Substitutions in a minibinder against a TfoX N-terminal domain-containing protein

The target was a TfoX N-terminal domain-containing protein from Actinomycetota.

Target sequence: MDDPKAHYDEIADELVAENPEVQLGQMMGMPCIKAGGKMIAGIWEEEMVFKLPDEAVREQALALAGAHLFAPGKRGRAFKEWVQVPAAHMSEWPRFADEAVRLRSI

Starting binder sequence: MSIEEQIEEKIEKLKKLLEKQDYPPPPGYREIEANAPPSLEPWKIIAKAEKKLKEGKDLELALKDLKQMVDFLD

Backbone model:
Amino acid sequence: MDDPKAHYDEIADELVAENPEVQLGQMMGMPCIKAGGKMIAGIWEEEMVFKLPDEAVREQALALAGAHLFAPGKRGRAFKEWVQVPAAHMSEWPRFADEAVRLRSI
Amino acid sequence: MSIEEQIEEKIEKLKKLLEKQDYPPPPGYREIEANAPPSLEPWKIIAKAEKKLKEGKDLELALKDLKQMVDFLD
């Protein structure tokens, strides 16, 4: 898989198929995935972003080279529970998508 | 509940979520025009919504943007 958006779409479709409460959506034009009405993942500038409230899981995602807290304004203001994972690590995206669904209620 | 009251309620909820994340208003965030391009910066969303509320214009869009950002942070 060398197209990040296509890989995101495949992951999103599998989550919807596997989880009754998962729905696709958008936030200000950013494609996103919702679980139970809450946003849990999306794709920003060809990189996936994941809501990971659990510190241990969040640190695992941040350990990937180039991963960082999601800061779309690029001003050093990051969302503390959202991790942006580069397309170079797209093989890890399905794992963190599954974690984000699992962690949605924390 | 009126749309204006819903907007006010969502602004307050979003401010509380941002406080919990230690995400203070950036300098100059209120210097955005109500018709500025979409932004994922939550304080810009608040500022745009406050201006739309004051002007009585585009209230449905203000509420929609606020709800989306609340869904993102909550």

All structures and changes in binding were predicted by computation, and none was measured.

Step 1 made Q21->H + P24->R + D71->E, and the design ranked better than the start. Binder E71 kept the salt bridge to target K34 and the packing and backbone hydrogen bonding with target M39, while binder E71 and F72 both gained backbone hydrogen bonds to target K51. Binder H21 rested against target E81, where glutamine had only grazed target F79 and K80, and position 24 traded packing on target R77 for a backbone hydrogen bond. The longer acid may have seated the end of helix 3 better, though its effect was not isolated. This became the current lead.

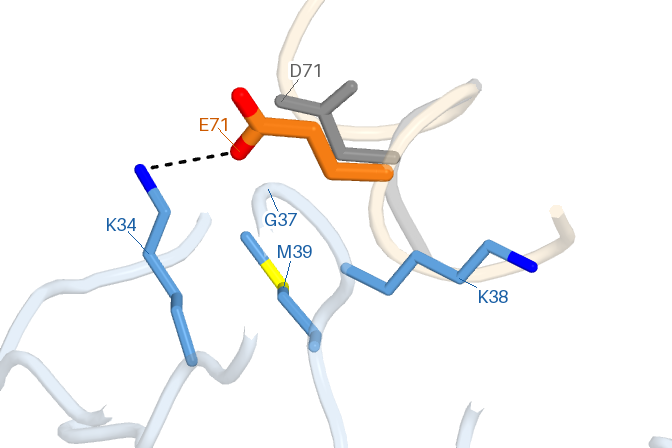
D71->E beside target K34, G37, K38 and M39, with the old side chain gray, the new one orange and target residues blue. Dashes in these pictures mark polar contacts in a single prediction; only those that persist from model to model count as bonds in the text.

Step 2, Y23->I + R24->P + E71->D, was predicted to be strongly deleterious. Binder Y23 had lain against target R77 and F79, but the smaller isoleucine reached only F79. With aspartate back at 71, binder positions 71 and 72 lost their bonds to target K51, and binder P24 returned to simple packing on target R77. The lead was unchanged.

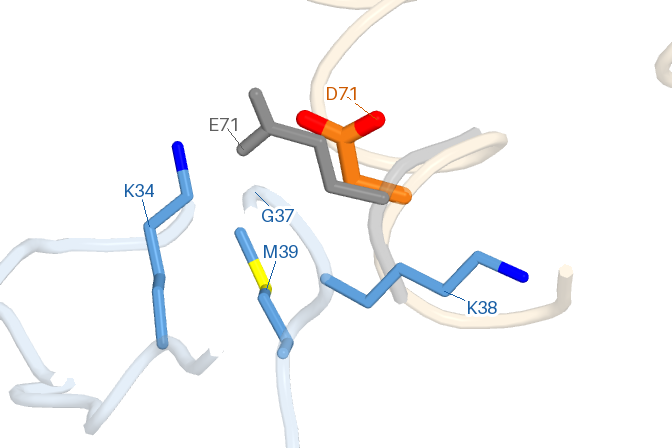
E71->D with target K34, G37, K38 and M39.

In step 3, D65->F + E71->K ranked worse and was dropped. Binder position 65 touched target M28 with either side chain. At binder position 71, lysine put a positive charge beside target K34 in place of a salt bridge, and the bonds from 71 and 72 to target K51 disappeared. Repulsion was a plausible cause.

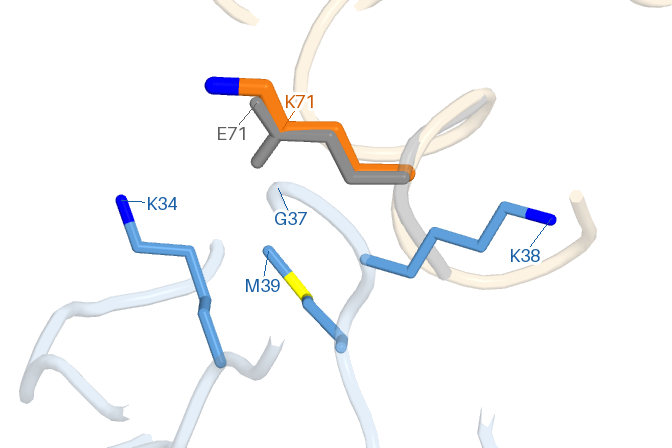
E71->K with target K34, G37, K38 and M39.

Step 4 tried L40->M + L73->R, and predicted affinity decreased. Binder M40 kept leucine's contacts with target M27, M28, W44 and P72 and added M30 and F70, while binder R73 stayed against target F79. Binder F72 lost its bond to target K51, but most other changes were gains, so the contacts explained the result poorly. The pair was set aside.

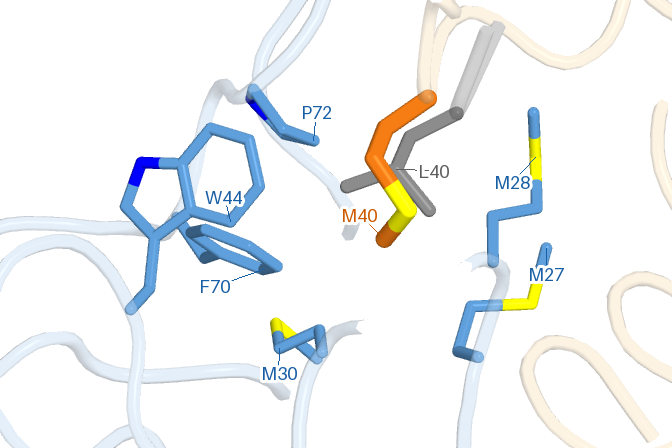
L40->M among target M27, M28, M30, W44, F70 and P72.

Step 5, R24->P + L40->M, was expected to help. Binder P24 kept the backbone hydrogen bond to target R77, which evidently did not require arginine in the binder. Binder M40 lay against target M27, F70 and P72, gaining F70 while leaving M28 and W44. Flexible methionine may have suited this hydrophobic patch, or proline may have steadied its own loop. Both were carried into the current lead.

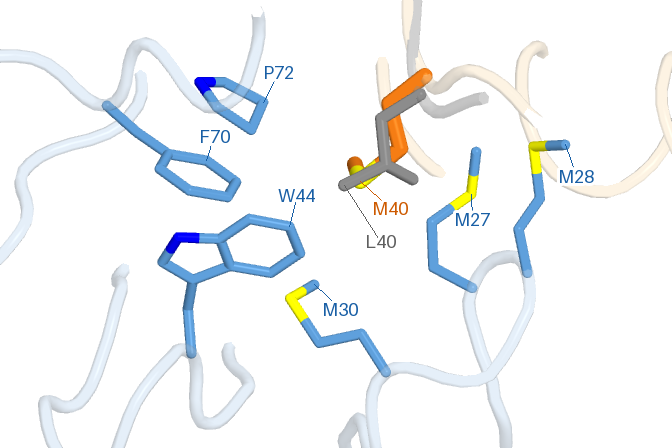
L40->M shown with target M27, M28, M30, W44, F70 and P72.

With L18->A + L73->R in step 6, predicted affinity increased. Binder position 18 had no consistent target contact before or after. Binder R73 preserved leucine's packing on target F79 and added a salt bridge to target E81, a natural use of arginine's aliphatic stem and charged tip. That bridge had not appeared in step 4, which suggested that any benefit depended on the surrounding sequence. The variant became the current lead.

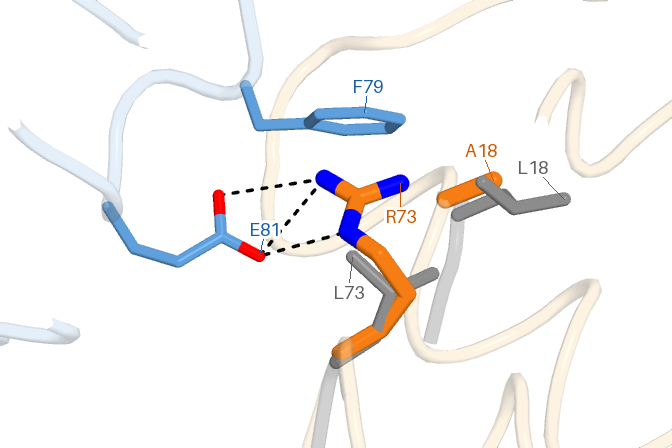
L73->R and L18->A, with target F79 and E81.

Step 7, Y23->Q + P26->M, was predicted to be very harmful and was discarded. The variant could not be placed reliably on the target, so its contacts were unknown. In the lead, binder Y23 covered target R77 and F79, and binder P26 only brushed R77. Losing the aromatic ring or loosening the proline-rich loop could have been responsible.

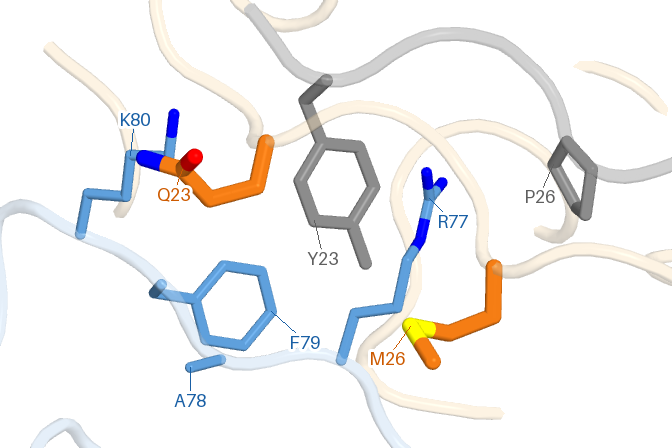
Y23->Q and P26->M laid onto the earlier design's pose, near target R77, A78, F79 and K80.

Step 8 introduced Y23->S + E71->G, which ranked far worse than the current lead. No dependable binding mode emerged. Serine removed the ring that met target R77 and F79, while glycine removed the acid paired with target K34 and may have frayed helix 3. Neither was kept.

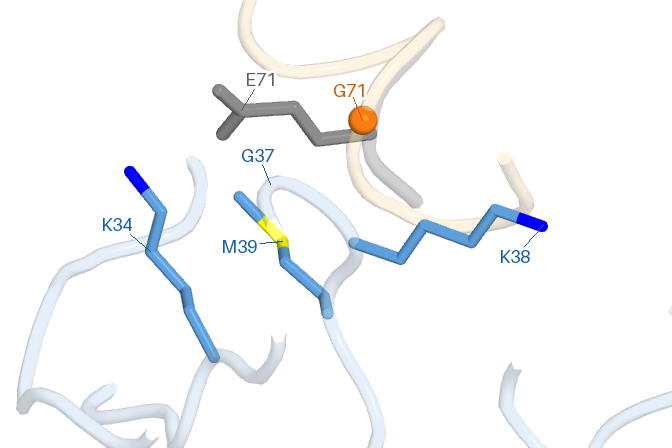
E71->G overlaid on the earlier pose, with target K34, G37, K38 and M39.

In step 9, D22->S + E71->R + D74->F was expected to hurt greatly and was rejected. The binder's position became uncertain. In the lead, binder E71 paired with target K34, binder D74 made a backbone hydrogen bond to target K51, and binder D22 skimmed target K80. Removing these acids and adding arginine probably suited the lysine-rich surface badly.

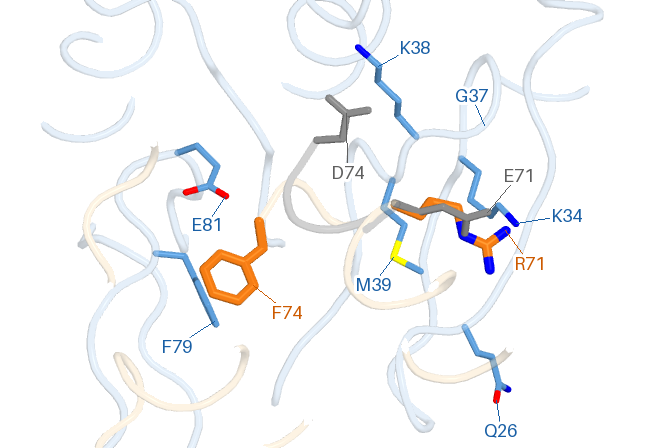
E71->R and D74->F on the earlier pose, with target Q26, K34, G37, K38, M39, F79 and E81.

Step 10 made P42->Q + M69->F + R73->L, and predicted affinity decreased sharply. Binder Q42 lost proline's contact with target F79, and binder L73 kept its packing there but could not form the salt bridge to target E81. The links from binder P24 and E41 to target R77 also went. Binder F69 reached target F79 as well as M27, apparently without making up for these losses. The lead stood.

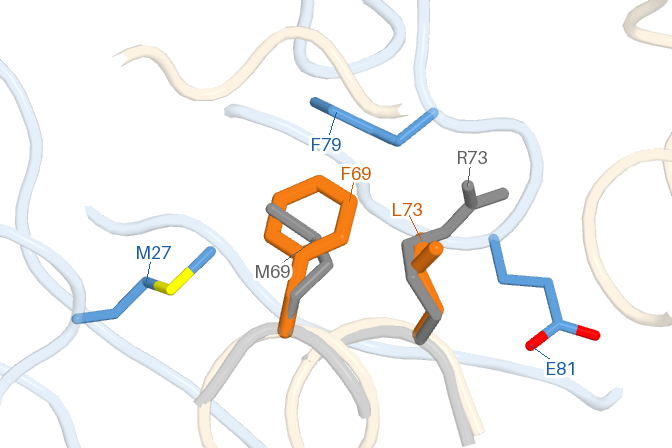
R73->L and M69->F beside target M27, F79 and E81.

Step 11, P42->W + F72->M + R73->W, ranked far worse and was not kept. The modelled complex was too uncertain to read. All three original residues had touched target F79, and binder F72 also nestled among target M27, M39, F70 and W82. Two tryptophans may have crowded the site, and methionine may have filled it less well than an aromatic ring.

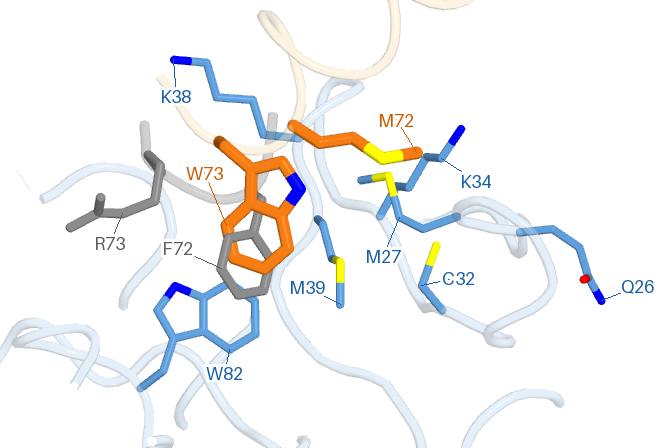
F72->M and R73->W with target Q26, M27, C32, K34, K38, M39 and W82.

The substitutions of step 12, D22->S + F72->Y, were predicted to be highly deleterious and were discarded. No trustworthy arrangement was found. Tyrosine added only a hydroxyl, but burying it among the target's methionines and aromatic rings could have been costly. The loss of binder D22 was an alternative explanation.

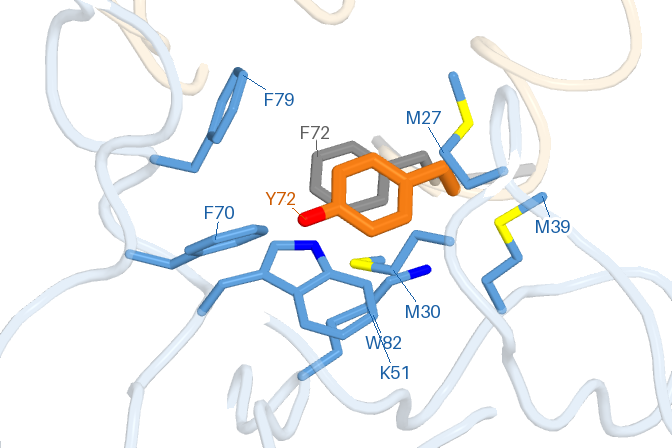
F72->Y on the earlier pose, among target M27, M30, M39, K51, F70, F79 and W82.

Step 13, M40->L + Q68->V + R73->H, was expected to hurt. Binder V68 still touched target M27 and M39 but could not reproduce glutamine's hydrogen bonds to the backbone of target Q26 and M28. Binder H73 stayed on target F79 without the salt bridge to target E81. Binder L40 added target M27 and F79 to methionine's contacts, by then F70 and P72, so the lost polar interactions seemed the likelier cause. The current lead was retained.

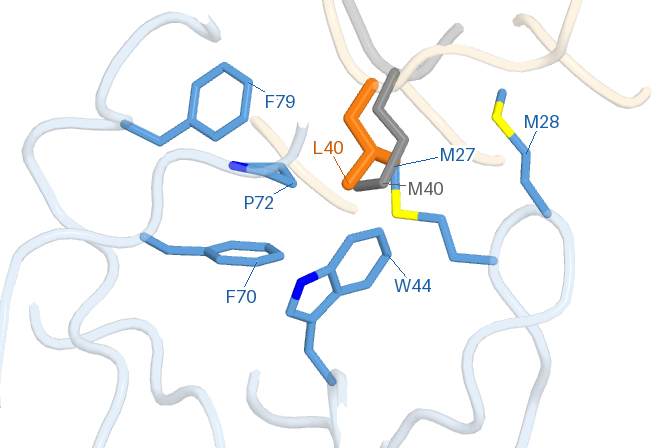
M40->L with target M27, M28, W44, F70, P72 and F79.

In step 14, D22->W + P25->N ranked far worse and was dropped. The binder had no reliable placement. The old contacts did not explain this, since binder D22 scarcely met target K80 and binder P25 had no regular partner. The shape of the loop carrying binder Y23 may have changed.

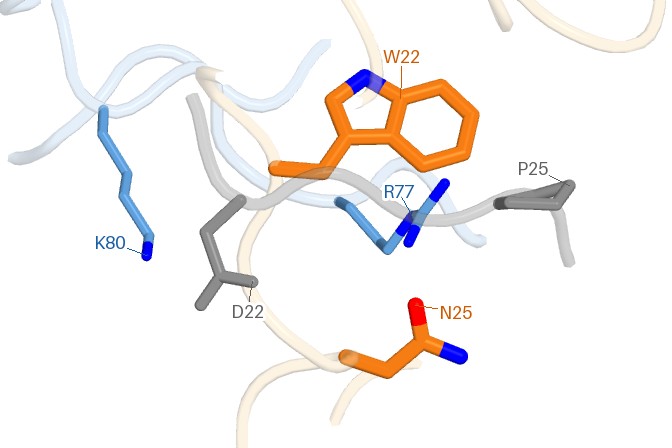
D22->W and P25->N on the earlier pose, near target R77 and K80.

Step 15 tried D22->N + E71->D, a pair predicted to be very harmful. Although both substitutions were conservative, the complex could not be modelled with confidence. Aspartate at binder position 71 had lacked the bond to target K51 at the start and in step 2, hinting that length mattered as well as charge. Neutralizing binder D22 may also have contributed. The lead stayed.

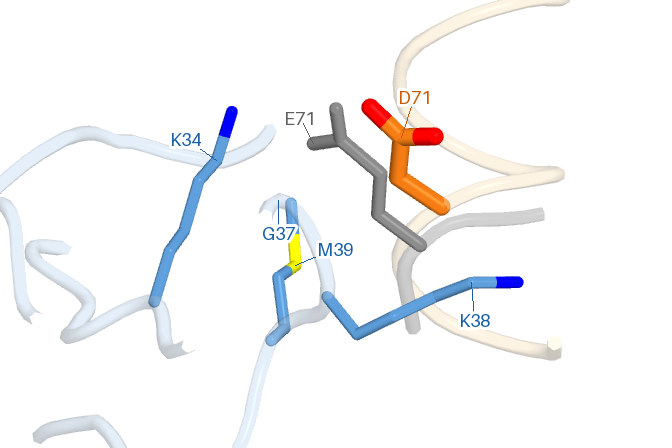
E71->D beside target K34, G37, K38 and M39.

With Q68->V + M69->I in step 16, predicted affinity decreased greatly, and the variant was rejected. Its new contacts could not be assigned. Both original residues had leaned on target M27, and valine could not replace glutamine's bonds to the target backbone. Adjacent beta-branched residues may also have destabilized helix 3.

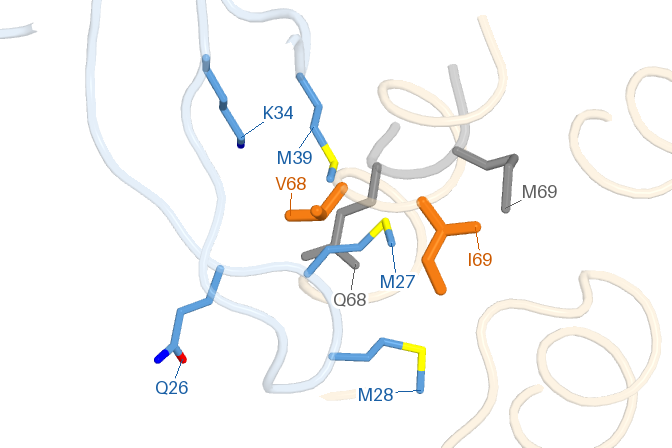
Q68->V and M69->I with target Q26, M27, M28, K34 and M39.

Step 17, D22->E + E41->P, was expected to hurt badly and was not carried forward. The binding geometry was unresolved. Proline removed the acid through which binder E41 paired with target R77, and it may have distorted the loop beside binder M40 and P42. Binder position 22 kept its charge but grew longer.

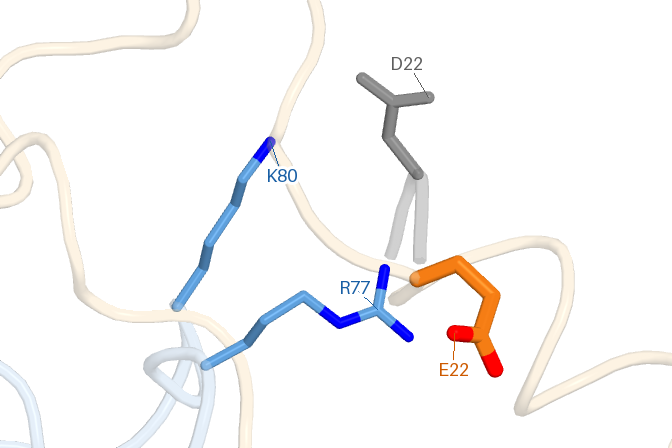
D22->E overlaid on the earlier pose, with target R77 and K80.

Step 18 made H21->S + D22->T + Q68->R, which ranked far worse and left the lead in place. No convincing complex was obtained. Serine offered less surface than binder H21 had presented to target E81, and arginine may have been too long to bond to target Q26 and M28 as binder Q68 had.

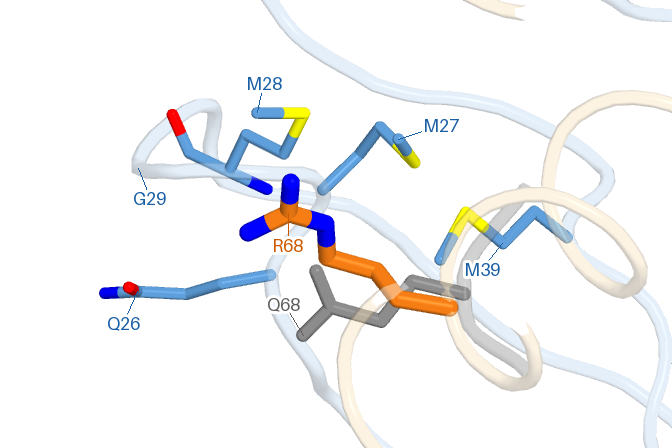
Q68->R on the earlier pose, with target Q26, M27, M28, G29 and M39.

The best design overall came from step 6. It carried L18->A + Q21->H + L40->M + D71->E + L73->R, ranked far better than the start and had a confidently predicted interface.

Final binder sequence: MSIEEQIEEKIEKLKKLAEKHDYPPPPGYREIEANAPPSMEPWKIIAKAEKKLKEGKDLELALKDLKQMVEFRD

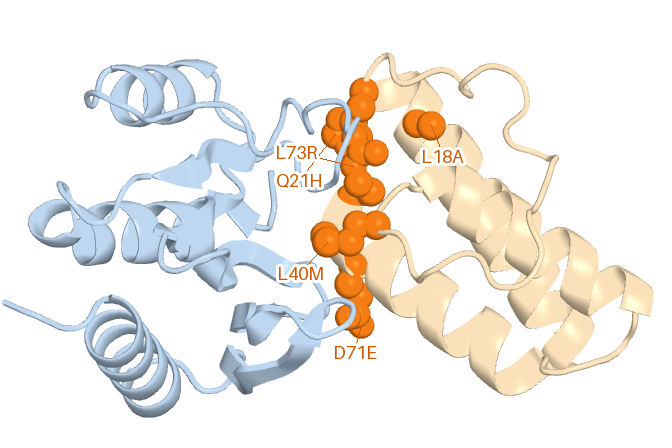
The whole final complex, with the target pale blue, the binder pale orange and side chains that differ from the start as orange spheres.

Because substitutions always came in groups, the preferences at individual positions remained inferences. The predictions favored an interface carried by the end of binder helix 3. There, glutamine at 68 bonded to the backbone of target Q26 and M28, methionine at 69 met target M27, and glutamate at 71 engaged target K34, M39 and K51. Phenylalanine at binder position 72 filled the target's methionine and aromatic cluster, and arginine at 73 spanned target F79 and E81. Support came from binder H21 against target E81, aromatic binder Y23 against target R77 and F79, hydrophobic binder M40 against target F70 and P72, acidic binder E41 near target R77, and binder P24 and P42 beside target R77 and F79 respectively.

The predictions disfavored designs with a shorter or positive side chain at binder position 71, a non-aromatic residue at 23, or replacements for Q68, F72 or the prolines at 25, 26 and 42. Every variant that changed binder D22 also ranked far worse despite its faint contact, though never with that change alone. Overall, they favored hydrophobic packing bordered by well-placed salt bridges and hydrogen bonds over extra packing gained at the expense of those bonds.